# Designing an antibody against a putative PemK

The target is a putative PemK protein from Actinomycetes, possibly one domain of it.

Target sequence: MIRGAVYRVDLGEARRGHEQRSRRYGLVLSPTDMAWSVATIVPTSTRAQPAVFRPEIELGGVPTRFLVDQLRSIDVRFLHGEPAYFLHREEFEEVEVAVSRYLGL

Starting antibody Fv: VH: EVKLVESGGGLVQPGGSLKLSCAASGITISGYRMSWVRQTPEKRLEWVAYIRASTNKKYYPDTVKGRFTISRDNAKNSLYLQMSSLRSEDTAMYYCARDIQRPRGGQGMDVWGAGTTVTVSS VL: DIQMTQSPSSLSASLGGKVTITCKASQDISKAVAWYQHKPGKGPRLLIQYISRLAPDIPSRFTGSGSGRDYSFSISNLEPEDIAIYYCLQYGYGYTFGGGTQLEIK

The site includes an acidic strand (Glu56 to Glu58), a loop with exposed rings (Ala84 to His88), a charged helix (Arg89 to Glu94) and nearby Ile2. Numbering runs sequentially along each chain.

All structures and binding effects here are predicted by computer, and none is measured in a laboratory. Each variant is compared with its parent, the best design so far.

## Heavy-chain T55Y

What does a tyrosine do at this CDR-H2 position?

Result: The variant ranks level with the parent, which stays. Thr55 only grazes the target's Glu56 and Glu58, while tyrosine lies against Glu56 and hydrogen-bonds to it. Losses elsewhere, including a hydrogen bond to target Glu93, may offset this.

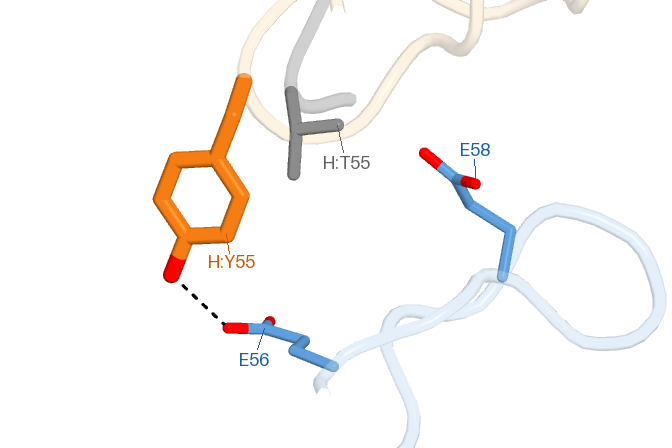
Heavy-chain T55Y beside target Glu56 and Glu58, with the old side chain gray, the new one orange and target residues blue. In every panel, a dashed line is a polar contact in that particular model; the text follows the consensus of the predictions, so the two can differ.

## Light-chain G92S

What happens when this CDR-L3 glycine becomes serine?

Result: The ranking is essentially unchanged, and glycine stays. It hardly reaches the target's Phe86 and Leu87. Serine rests against Phe86 but probably buries too little surface to matter.

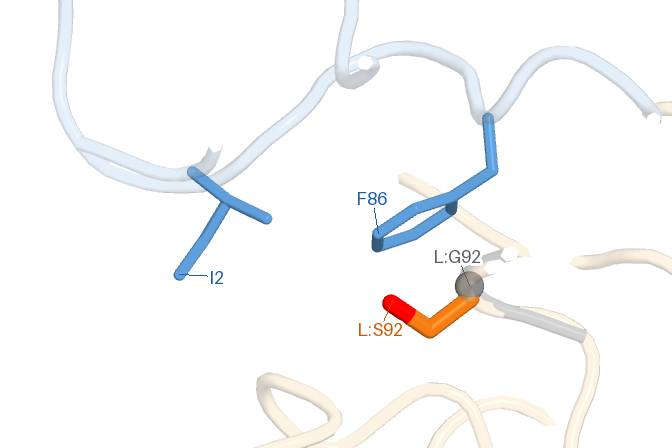
Light-chain G92S with target Ile2 and Phe86.

## Light-chain G92Y

How does tyrosine fare in the same place?

Result: It ranks higher, and G92Y is carried forward. Unlike glycine, the ring reaches both Ile2 and Phe86 of the target, plausibly covering a hydrophobic patch. Elsewhere, heavy-chain Arg33 gains a salt bridge to Glu91, while heavy-chain Gln107 loses its hold on Phe86.

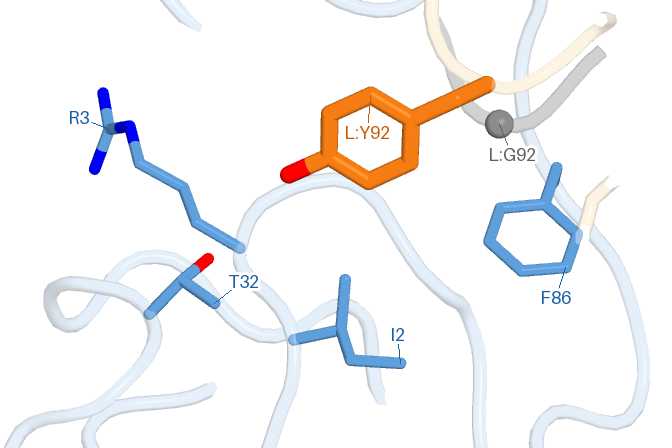
Light-chain G92Y with target Ile2, Arg3, Thr32 and Phe86.

## Heavy-chain A53S and Q107L

What comes of adding a hydroxyl in CDR-H2 and a leucine in CDR-H3?

Result: The pair ranks far higher, and both changes enter the parent. Ala53 and Gln107 make only marginal contact. Ser53 hydrogen-bonds to target Glu58, and Leu107 sits against target Phe86 and His88, whose rings suit a nonpolar neighbor. Heavy-chain Arg33 also engages Glu58, and heavy-chain Asp99 bonds to His88. Neither change can be credited alone.

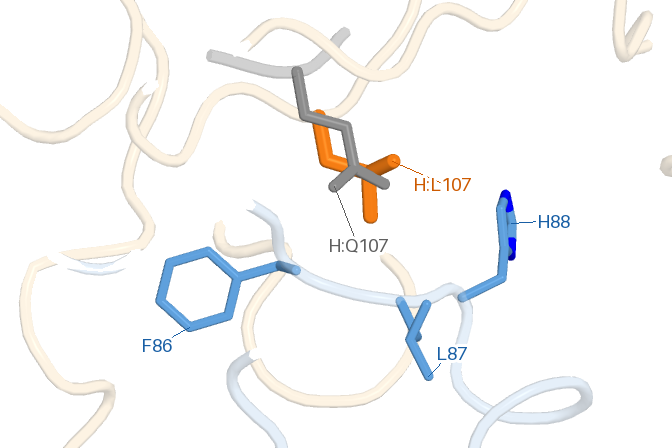
Heavy-chain Q107L with target Phe86, Leu87 and His88.

## Light-chain Y92V

What if valine replaces this tyrosine?

Result: The variant ranks lower, so Tyr92 stays. In the current parent it touches target Ile2 and Phe86 and hydrogen-bonds to the Arg3 backbone. Valine keeps only Phe86, suggesting that reach and the hydroxyl matter.

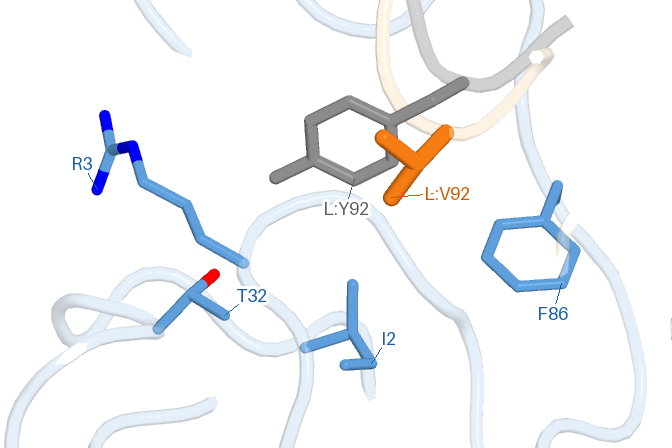
Light-chain Y92V with target Ile2, Arg3, Thr32 and Phe86.

## Heavy-chain Y59R

How does arginine fare in CDR-H2, facing the helix?

Result: It ranks far lower and is dropped. Tyr59 leans on target Glu90 and hydrogen-bonds to Glu94. Arginine might seem suited to these acids, but the complex cannot be modelled reliably, so the cause is uncertain.

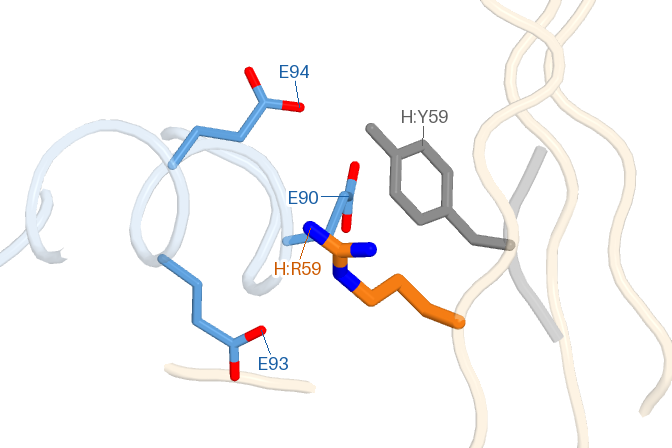
Heavy-chain Y59R with target Glu90, Glu93 and Glu94.

## Light-chain A32L and Y92L

What do leucines do in CDR-L1 and CDR-L3?

Result: This variant falls far below the parent and is discarded. Ala32 and Tyr92 both contact target Phe86. Crowding at position 32 or loss of the tyrosine's reach could be responsible, but no dependable binding arrangement emerges to show which.

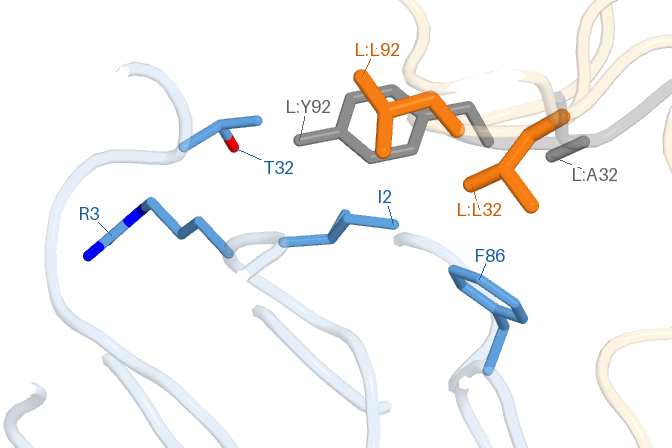
Light-chain A32L and Y92L with target Ile2, Arg3, Thr32 and Phe86.

## Heavy-chain Y50D

What follows from putting aspartate at this CDR-H2 position?

Result: The design ranks far lower, and Tyr50 remains. Tyrosine lies against target His88 and hydrogen-bonds to Glu91, whereas aspartate just brushes His88. Its negative charge probably suits this acidic area poorly, and heavy-chain Arg33 loses its salt bridge to Glu91.

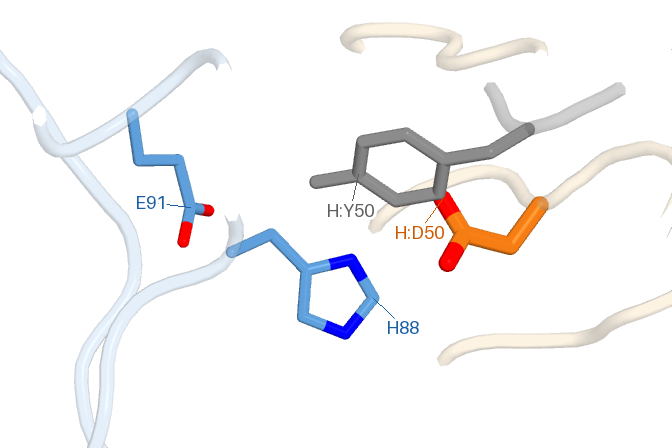
Heavy-chain Y50D with target His88 and Glu91.

## Heavy-chain Q101L and light-chain G94Q

What happens when both CDR3 loops change?

Result: The ranking is far lower, and neither change is kept. Heavy-chain Gln101 touches target Leu59 and Tyr85 and hydrogen-bonds to the Gly60 and Phe86 backbones, which a leucine side chain cannot do. Light-chain Gly94 skims target Arg89. The variant's placement is too uncertain to reveal new contacts or assign blame.

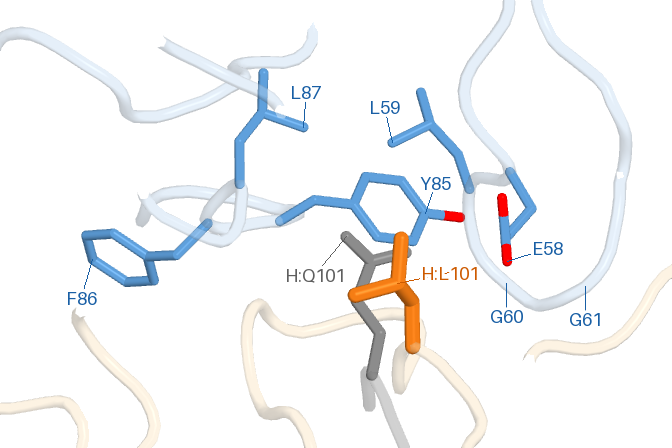
Heavy-chain Q101L with target Glu58 to Gly61 and Tyr85 to Leu87.

## Heavy-chain R52S and Q101Y

What about a smaller residue in CDR-H2 and a larger one in CDR-H3?

Result: Together they rank far lower, and the parent stands. Arg52 forms salt bridges with target Glu58 and Glu94 and bonds to the Glu56 backbone, while serine scarcely reaches Glu58. Tyr101 contacts target Gly60 and Tyr85 but lacks glutamine's backbone hydrogen bonds. Either loss could contribute.

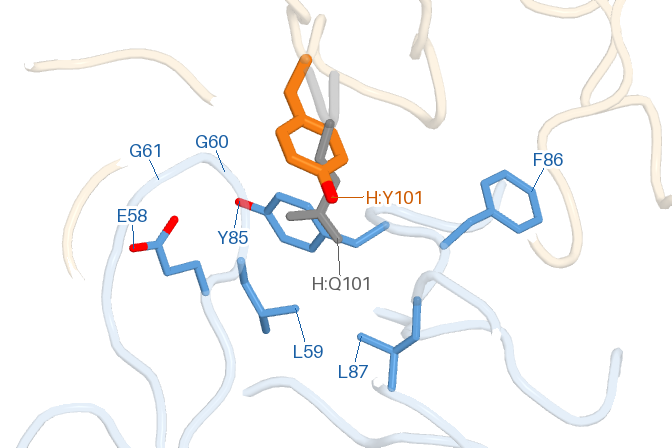
Heavy-chain Q101Y with target Glu58 to Gly61 and Tyr85 to Leu87.

## Heavy-chain P103K

What does lysine do in place of this CDR-H3 proline?

Result: It ranks about the same and is not adopted. Proline makes faint contact with target Ala84 and Tyr85. Lysine lies along Tyr85, but heavy-chain Arg52 loses its salt bridge to Glu58, perhaps cancelling any gain.

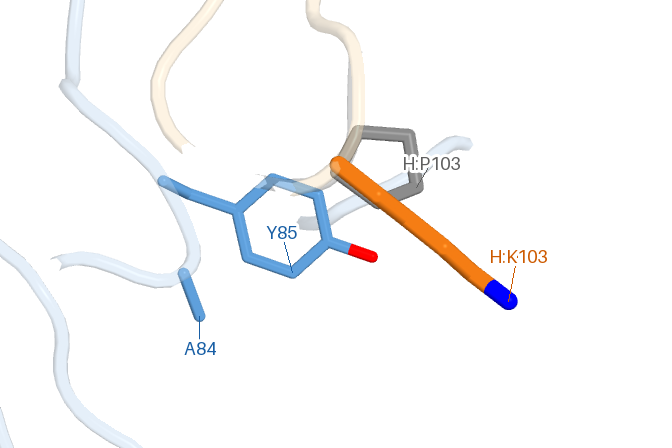
Heavy-chain P103K with target Ala84 and Tyr85.

## Heavy-chain L107K and light-chain Y93D

How do new charges in CDR-H3 and CDR-L3 fare?

Result: The variant ranks far lower and is set aside. Lys107 keeps leucine's contacts with target Phe86 and His88 and bonds to the Leu87 backbone. Asp93 forms a salt bridge with target Arg89, replacing tyrosine's contact there and its hydrogen bond to Glu93. Burying charge may cost more than these bonds repay, and heavy-chain Arg33 also lets go of Glu58.

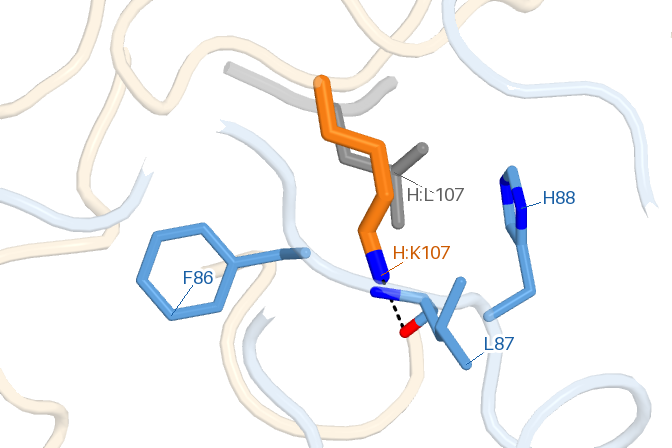
Heavy-chain L107K with target Phe86, Leu87 and His88.

## Heavy-chain R102T and P103L

What comes of changing these CDR-H3 neighbors together?

Result: The pair ranks higher and becomes the parent. Position 102 stays peripheral as either arginine or threonine. Leu103 settles against target Ala84 and Tyr85, which proline only skims. Nonpolar contact is a plausible reason, though the changes are not tested separately.

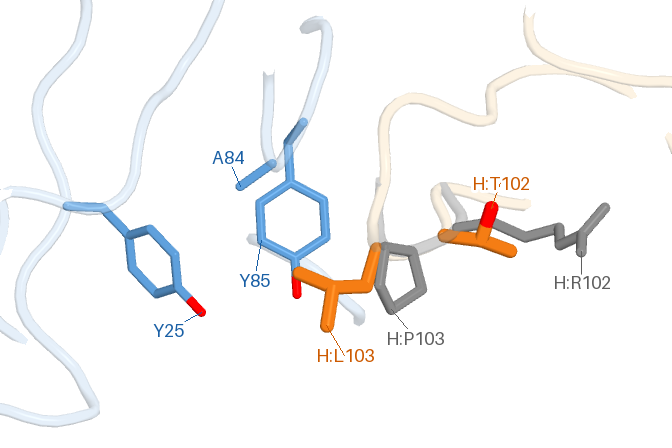
Heavy-chain R102T and P103L with target Tyr25, Ala84 and Tyr85.

## Heavy-chain R52Y and Q101S

What if tyrosine takes position 52 and serine position 101?

Result: A far lower ranking leaves the parent in place. Tyrosine cannot reproduce Arg52's salt bridges to target Glu58 and Glu94, and serine is probably too short for Gln101's backbone bonds. These remain inferences, as the variant has no trustworthy modelled position.

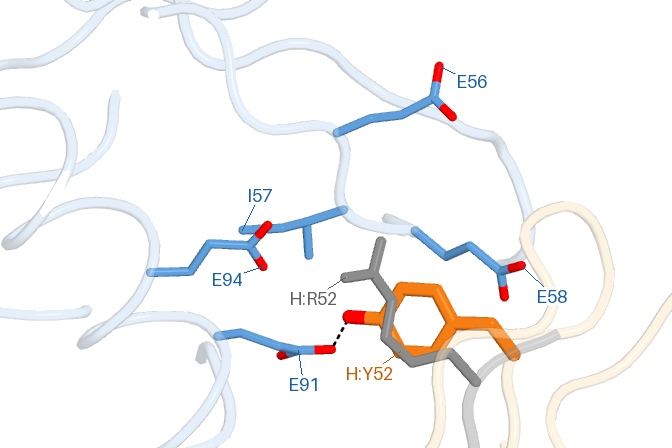
Heavy-chain R52Y with target Glu56, Ile57, Glu58, Glu91 and Glu94.

## Heavy-chain G105N and light-chain Y92I

How do asparagine in CDR-H3 and isoleucine in CDR-L3 fare?

Result: They rank far lower and are not retained. Gly105 makes a backbone-to-backbone hydrogen bond with target Ala84, while asparagine holds no stable contact, perhaps because the loop needs glycine's flexibility. Ile92, like valine, keeps target Phe86 but loses Ile2 and Arg3.

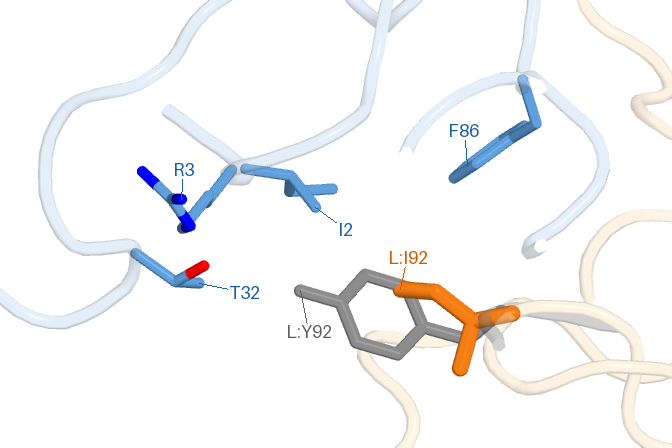
Light-chain Y92I with target Ile2, Arg3, Thr32 and Phe86.

## Heavy-chain L103K and L107Y

What happens when these CDR-H3 leucines are replaced?

Result: The variant ranks far lower, so both leucines stay. Lys103 keeps target Tyr85 but loses Ala84. Tyr107 gives up leucine's close fit against target His88, and heavy-chain Arg33 and Asp99 lose that histidine too. The larger ring may disturb this cluster, though its effect is not isolated.

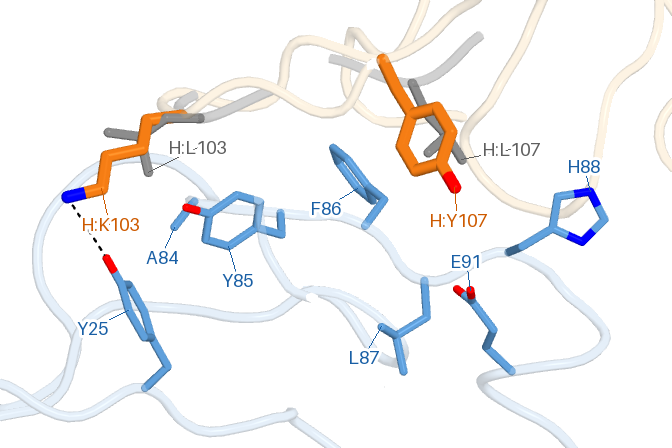
Heavy-chain L103K and L107Y with target Tyr25, Ala84 to His88, and Glu91.

## The final design

The best design carries heavy-chain A53S, R102T, P103L and Q107L with light-chain G92Y. It ranks far higher than the start, and its interface is predicted with confidence.

Final sequence: VH: EVKLVESGGGLVQPGGSLKLSCAASGITISGYRMSWVRQTPEKRLEWVAYIRSSTNKKYYPDTVKGRFTISRDNAKNSLYLQMSSLRSEDTAMYYCARDIQTLRGGLGMDVWGAGTTVTVSS VL: DIQMTQSPSSLSASLGGKVTITCKASQDISKAVAWYQHKPGKGPRLLIQYISRLAPDIPSRFTGSGSGRDYSFSISNLEPEDIAIYYCLQYYYGYTFGGGTQLEIK

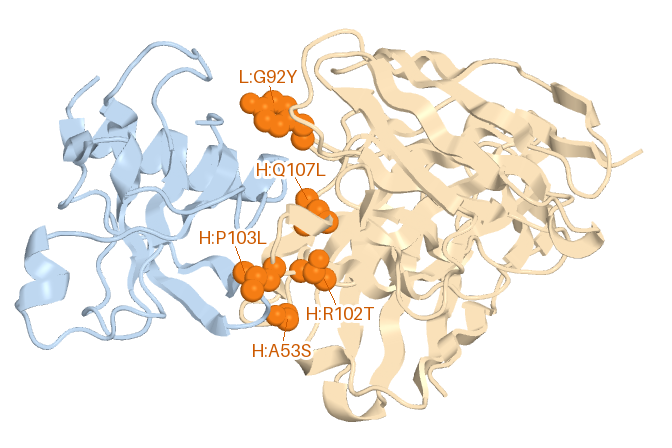
The final complex, with the target pale blue, the binder pale orange and changed side chains as orange spheres.

## What this target wants from a binder

At the target's Glu58, Glu91 and Glu94, the predictions favor positive charges and hydroxyls in particular places: heavy-chain Arg33, Arg52 and Lys57, with Tyr50, Ser53, Ser54 and Tyr59. They disfavor aspartate at heavy-chain position 50 and arginine at 59.

Along the target's Ala84 to His88, they favor nonpolar heavy-chain Leu103 and Leu107, Asp99 bonding to His88, and Gln101 and Gly105 bonding to the backbone. Most evidence here comes from paired changes. On the light chain, Tyr92 best spans target Ile2 and Phe86 among the residues tried.

The predictions argue against shortening that tyrosine, giving up backbone hydrogen bonds, or placing charge or extra bulk at heavy-chain position 107. A new contact alone does not ensure stronger predicted binding.